The starting design was an 88-residue minibinder set against a polyketide cyclase from Actinomycetes. It laid its single strand along the edge of a target sheet and rested its helices on the neighbouring surface.

Target sequence: MTDAVEQGSIERELHVDAPPHVVYEVLSRPEHLRRWWPDDARFELVVGARGELMWRNTATGGSATVALTVVDADPPRRITYRSSSAESGSGGQPLLITFELLPERGGTRVRLVQTAFLADRAPSRR

Starting binder sequence: MAERVIRARYEHKEDVRRPVRDLVRRYESGSDVFDPDERLSADRIAGNTTDALLVALLAYVESGGEDPEKAKRRGRVAFRLWERRRAR

In silico complex, binder last:
Amino acid sequence: MTDAVEQGSIERELHVDAPPHVVYEVLSRPEHLRRWWPDDARFELVVGARGELMWRNTATGGSATVALTVVDADPPRRITYRSSSAESGSGGQPLLITFELLPERGGTRVRLVQTAFLADRAPSRR
Amino acid sequence: MAERVIRARYEHKEDVRRPVRDLVRRYESGSDVFDPDERLSADRIAGNTTDALLVALLAYVESGGEDPEKAKRRGRVAFRLWERRRAR
């Protein structure tokens, strides 16, 4: 499968006052994710596993579902998700999201990397 | 086209919290989270989405999971920004 011909990355780093293994649990367990990120999360933490994240729109009563794949998992150091909108099948806007965790003075330096594949600019649309 | 990396290291948590707080206020007031006088690029949307996600994580972890609603407000803004880009 060919990745998008254009890509960009957004990188952010911040210190978090919790050790890496705690931060990793927060980033990798569906029961934690649904408390700070999606309204629901369903997947197994196994490389290659597919699942879903879901957001409810309380104004409309509808919901949005985003397909999720666990691309890489190296606890407690790194986890990478690939996500795309389920609305257009598997061909929506894929997004790679990586969290890297390094110990730092009693806490964790979190490096969040979002790799955008620019599918909307790809010539393949009909 | 050249590969781009848009990088920020926040030495002080308030440097990312403050801009995200402003985004949350705009979202919750029913205003468009996009400034009509600014051109929003894919880079800025991705940056704001990433910042909002990072602050949501920060809020959740540092409260020990005791204030998930505060964290979720930031996470929802991150999703809303992503959703707006896709819809346009």

Every structure and binding effect described here was predicted by computation rather than measured.

Binder residues Arg4, Ile6, Ala8 and Tyr10 made backbone hydrogen bonds to the target strand running from Ser9 to Glu13. The binder's second helix placed Thr50, Leu53, Leu57 and Tyr60 on a largely hydrophobic target surface that included Ile10, Val26, Leu27, Trp36, Trp37 and Leu112. Its first helix reached target Leu14 and Asp17, and its third ran past target Arg35, Asp39 and Trp55. Each design below changed one binder residue in the parent sequence, meaning the best sequence up to that point.

The model suggested that Leu58 to Met left affinity about where it was. Leucine at this second-helix position lay against target Leu14 and Val16, and methionine met the same pair. Both side chains are hydrophobic and similar in size, which probably made them interchangeable here. The starting design remained the parent sequence.

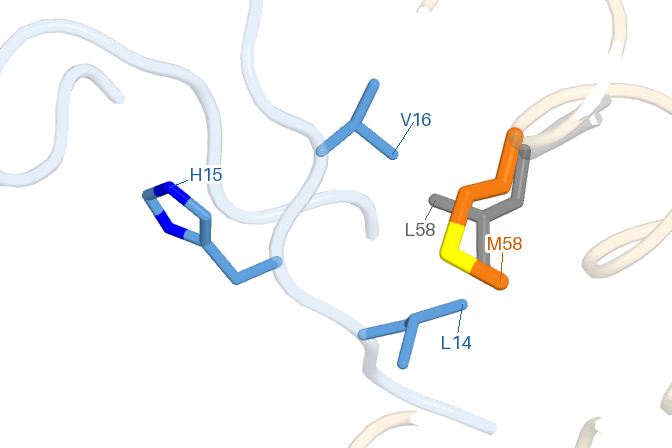
Binder Leu58 to Met, with the old side chain in gray, the new one in orange, and target Leu14, His15 and Val16 in blue. Throughout, dashed lines are the polar contacts of just the one model drawn; a bond that most other predictions lack is treated as absent in the text.

Checked in silico, Leu53 to Glu looked like a severe downgrade. The leucine had nestled against target Trp36, Trp37 and Leu112 from the second helix. With glutamate, the binder could not be placed reliably on the target, so there were no new contacts to interpret. The likely cause was the cost of stripping water from a charged group among nonpolar side chains. The mutation was dropped.

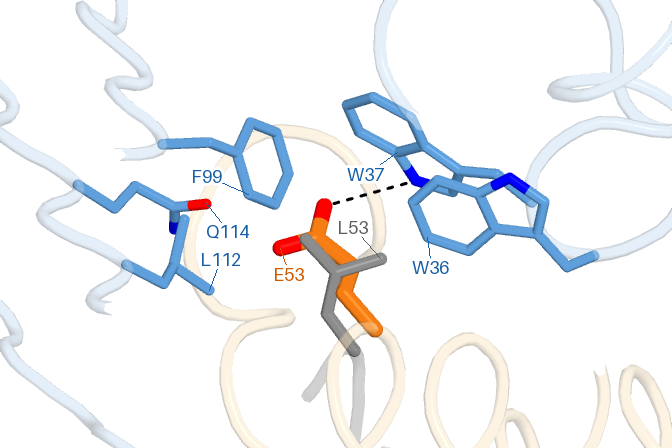
Binder Leu53 to Glu, with target Trp36, Trp37, Phe99, Leu112 and Gln114.

Predicted binding by the Gly47 to Asp variant trailed that of the parent sequence. Glycine, in the second helix, had only grazed target Ile10 and Arg12, whereas aspartate formed a salt bridge with Arg12. That arginine already paired with binder Asp51, so a second carboxylate one turn away may have added more repulsion and desolvation cost than attraction. Glycine stayed.

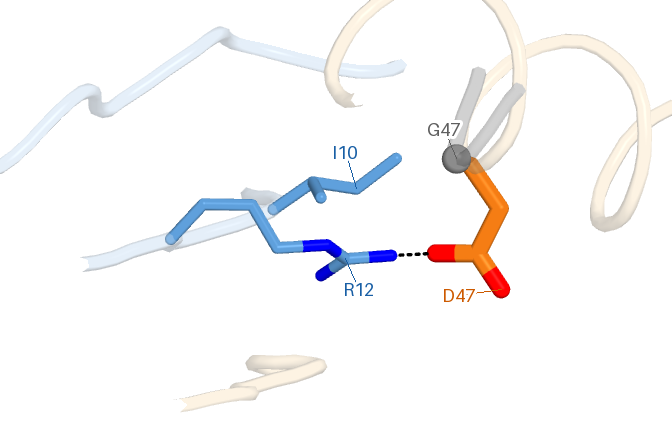
Binder Gly47 to Asp, beside target Ile10 and Arg12.

The Glu3 to Arg variant gained affinity in the model. Glutamate, in the loop before the binder's strand, had made only glancing contact with target Gln7. Arginine lay against both Gln7 and Gly8, and the neighbouring binder Arg4 picked up a contact with target Arg121. The longer side chain plausibly extended the interface along the target strand. This design became the parent sequence.

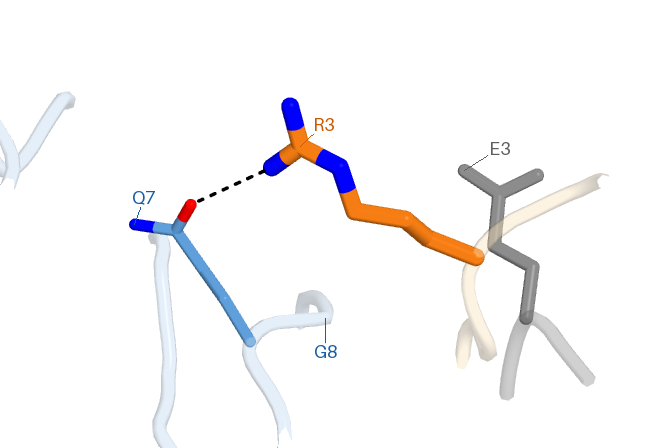
Binder Glu3 to Arg, beside target Gln7 and Gly8.

Next came Arg3 to Asn, and the resulting design was predicted to bind more loosely than the parent sequence. Asparagine gave up the packing on target Gln7 and Gly8 and merely brushed Gln7, much as glutamate had. Taken together, the three residues suggested that reach mattered here, perhaps along with positive charge. Arg3 was retained.

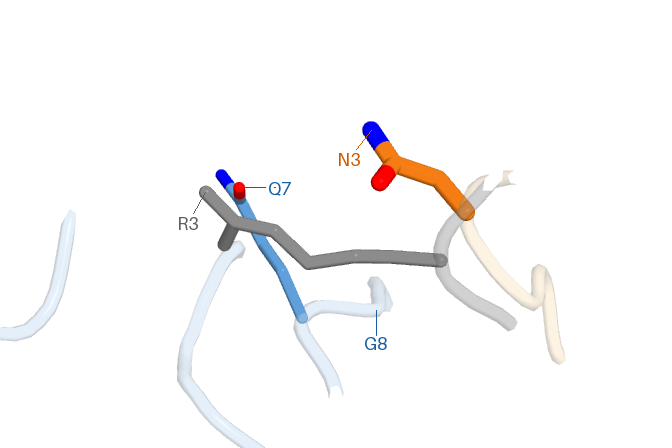
Binder Arg3 to Asn, beside target Gln7 and Gly8.

The model indicated that Pro68 to Ala raised affinity. This residue, near the start of the third helix, leaned on target Arg35 both before and after, so the contacts did not explain the gain. One possibility is that alanine kept a small nonpolar surface there while freeing the backbone from the proline ring. The mutation joined Arg3 in the parent sequence.

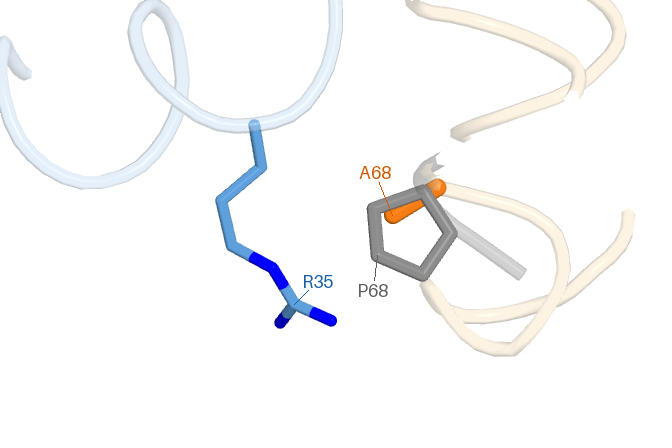
Binder Pro68 to Ala, next to target Arg35.

In silico, Ala8 to Val looked like a wash. Both residues kept the strand's backbone hydrogen bonds to target Glu11 and Glu13, and both rested on Arg12, although binder Tyr10 lost its hydrogen bond to that arginine in the variant. Valine generally suits strands, but its extra bulk found no new partner here. Alanine was kept.

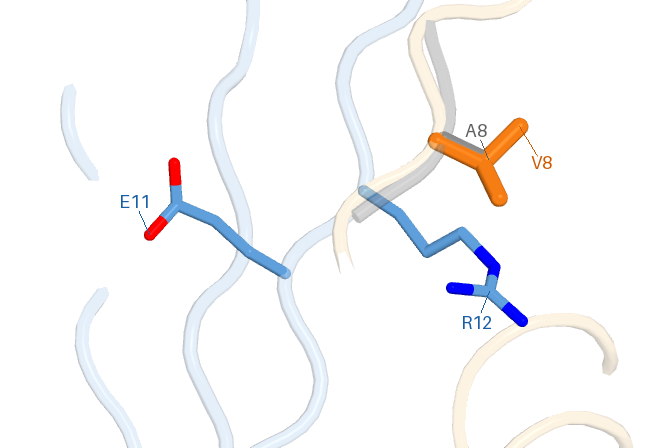
Binder Ala8 to Val, with target Glu11 and Arg12.

Computed binding by the Ala68 to Asp variant fell far behind that of the parent sequence. Aspartate still lay against target Arg35 and added a salt bridge to it, while binder Ala56 lost contact with target Trp36. The charge may have been costly to desolvate, or may have shifted the helices on the tryptophan. As at position 47, a new salt bridge did not ensure a better design. Ala68 remained.

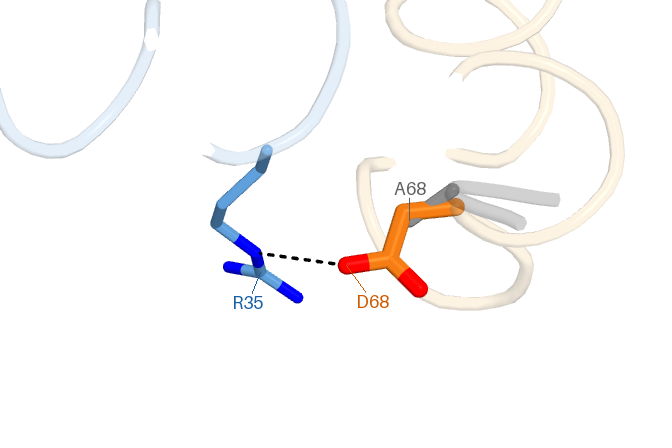
Binder Ala68 to Asp, next to target Arg35.

The Thr50 to Ala variant lost predicted affinity. From the second helix, threonine had fitted against target Ile10, Arg12 and Leu112 and hydrogen-bonded to Gln114. Alanine scarcely reached any of them, and new contacts by binder Leu53 and Leu54 did not make up the difference. Threonine seemed to suit this mixed site by offering both a methyl and a hydroxyl group, and it was kept.

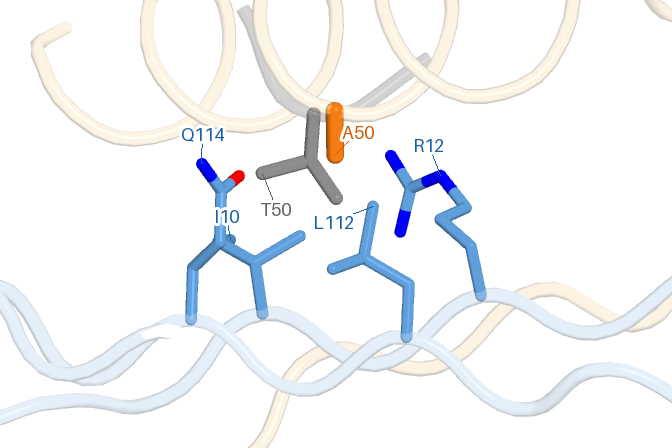
Binder Thr50 to Ala, among target Ile10, Arg12, Leu112 and Gln114.

The next mutation was Glu62 to Asp, and the design was computed to bind about as tightly as the parent sequence. Late in the second helix, either acid touched target Asp17 and hydrogen-bonded to its backbone, and either brought a negative charge close to that residue's own. Shortening the side chain apparently left this balance intact. Glu62 stayed.

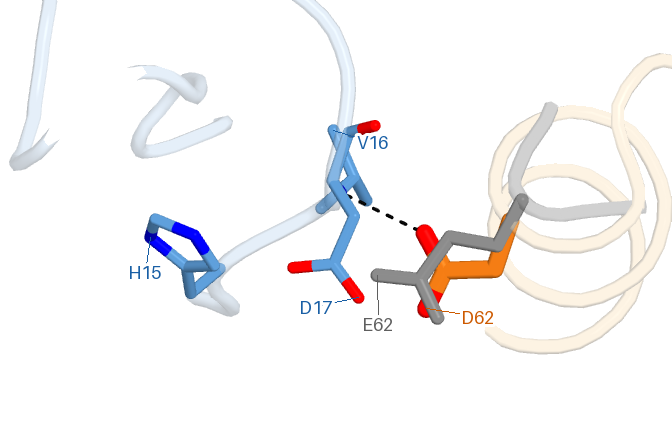
Binder Glu62 to Asp, with target His15, Val16 and Asp17.

According to the model, Val5 to Thr lowered affinity. In the parent sequence, this strand valine only skimmed target Ser9 and Glu11, whereas threonine hydrogen-bonded to Ser9 and lay against Glu11. Elsewhere, however, binder Arg4 lost contact with target Arg121, and binder Asp43 with target Leu118. Those losses may have outweighed a hydrogen bond that water could supply equally well. The mutation was set aside.

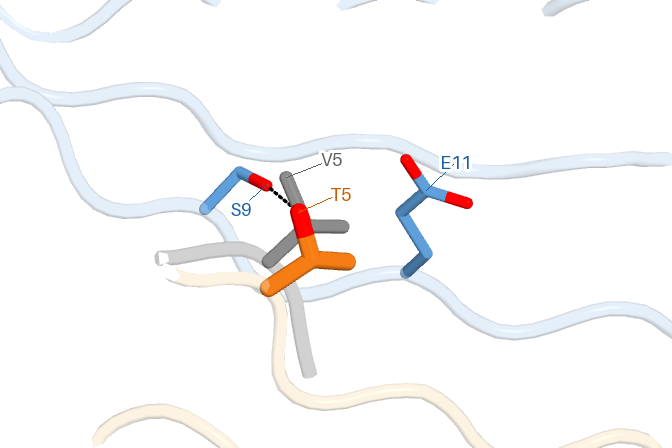
Binder Val5 to Thr, beside target Ser9 and Glu11.

Evaluated computationally, Leu57 to Glu looked like a large step down. The leucine had reached from the second helix to target Leu27, Trp36 and Phe99. Glutamate still met Leu27 and Trp36 but not Phe99, and binder Arg4 lost its hold on target Leu118 and Ala119. As at position 53, a carboxylate was probably a poor match for hydrophobic surroundings. Leucine was retained.

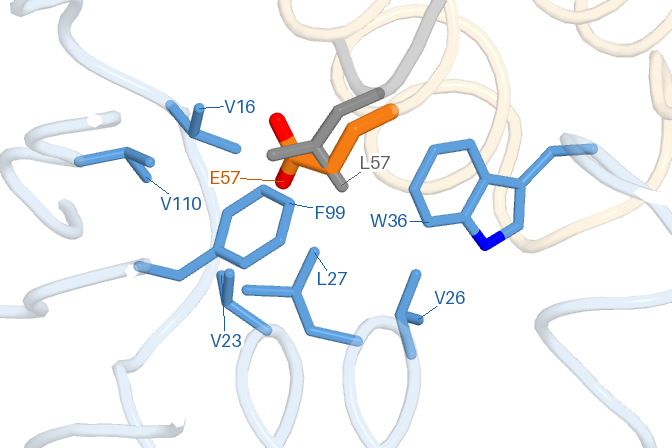
Binder Leu57 to Glu, with target residues including Val26, Leu27, Trp36 and Phe99.

Modelled binding by the Ala2 to Arg variant was far weaker than that of the parent sequence. Alanine, in the opening loop, had no lasting target contact, and arginine only flicked past target Val5, Glu6 and Gln7. Binder Arg3 and Arg4 gained hydrogen bonds to Gln7, but Arg4 left target Leu118, Ala119 and Arg121. A third consecutive arginine may have pushed the loop into a less useful arrangement. Ala2 stayed.

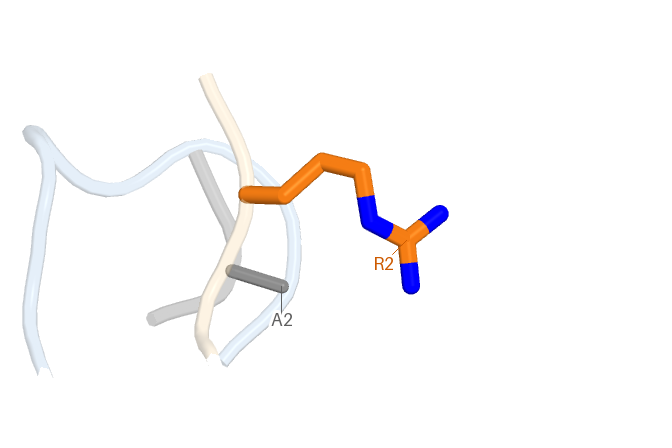
Binder Ala2 to Arg, with no target residue near enough to be drawn.

The Lys13 to Arg variant lost a great deal of predicted affinity. Lysine, in the first helix, had both lain against target Leu14 and formed a salt bridge with Asp17. Arginine kept only the salt bridge, and binder Arg4 again parted from target Leu118 and Ala119. The broad guanidinium group perhaps fitted less well than the slender lysine, though the local change hardly explained so large an effect. Lysine was kept.

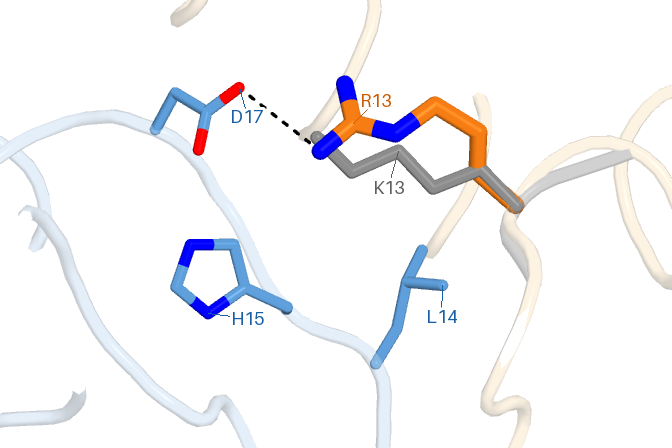
Binder Lys13 to Arg, with target Leu14, His15 and Asp17.

With Glu83 to Trp, the resulting design was expected to bind less tightly than the parent sequence. Glutamate, late in the third helix, had hardly reached target Ala64. Tryptophan settled against it, while binder Arg4 lost its packing on target Arg121. So small a partner probably left much of the large ring exposed. The mutation was not carried forward.

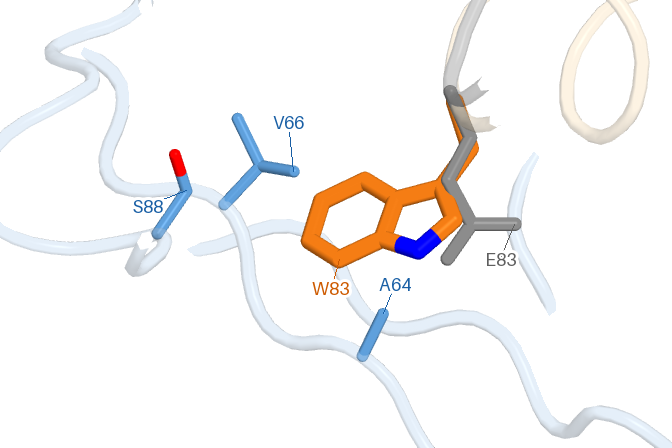
Binder Glu83 to Trp, near target Ala64, Val66 and Ser88.

The model suggested that Ala8 to Gly left affinity lower than before. The backbone hydrogen bonds to target Glu11 and Glu13 survived, but the packing on Arg12 went with the methyl group. Since alanine and valine both made that contact and fared alike, the position appeared to need at least a small side chain. Glycine's flexibility may also have loosened the strand. Ala8 remained.

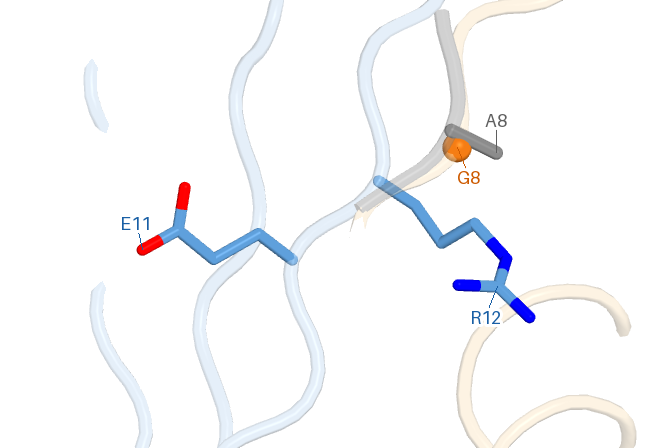
Binder Ala8 to Gly, with target Glu11 and Arg12.

Checked in silico, Leu40 to Val made little difference. Neither residue at this second-helix position kept up any contact with the target, so exchanging one hydrophobic side chain for another presumably left the interface undisturbed. The parent sequence was unchanged.

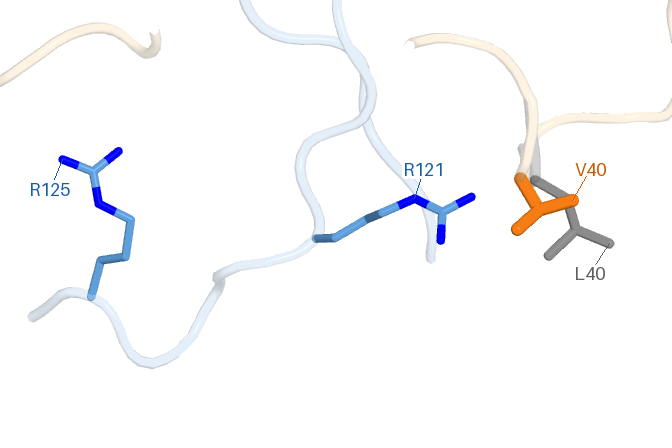
Binder Leu40 to Val, with target Arg121 and Arg125.

The best design overall carried Glu3 to Arg and Pro68 to Ala. It was predicted to bind far better than the starting design, and its interface was modelled with confidence.

Final binder sequence: MARRVIRARYEHKEDVRRPVRDLVRRYESGSDVFDPDERLSADRIAGNTTDALLVALLAYVESGGEDAEKAKRRGRVAFRLWERRRAR

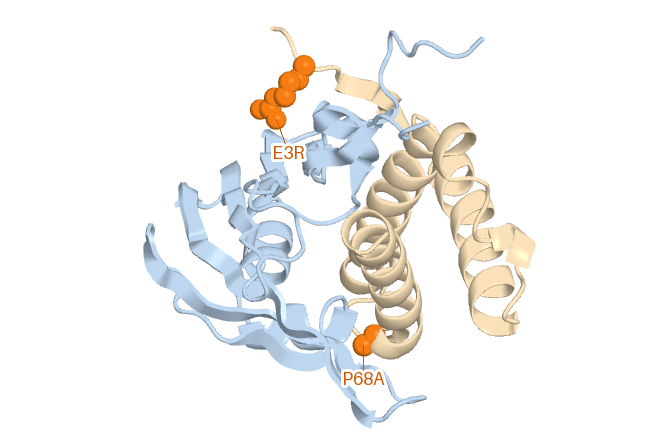
The final complex, with the target in pale blue, the binder in pale orange, and the side chains from Glu3 to Arg and Pro68 to Ala as orange spheres.

Against this target, the predictions favored a paired strand beside a helix with a hydrophobic face. On that helix, binder Leu53 and Leu57 covered the patch around target Trp36, and glutamate at either position was very damaging. Thr50 supplied both packing and a hydrogen bond, while position 58 accepted leucine or methionine. The strand paired through the backbone of binder residues 4, 6, 8 and 10, with alanine or valine preferred over glycine at position 8. Binder Asp51, Tyr60, Lys72 and Phe79 also contacted the target in both the starting and final models, but were never varied.

Around this core, the predictions favored arginine at binder position 3, although its own contacts came and went between models, along with alanine at 68 and lysine rather than arginine at 13. They disfavored aspartate at 47 or 68, arginine at 2, threonine at 5 and tryptophan at 83. Several poorer designs also loosened binder Arg4 from the target stretch between Leu118 and Arg121, though this was never isolated as a cause. An added salt bridge, hydrogen bond or bulky ring was not enough to improve predicted binding, and each had to be weighed against the packing already in place.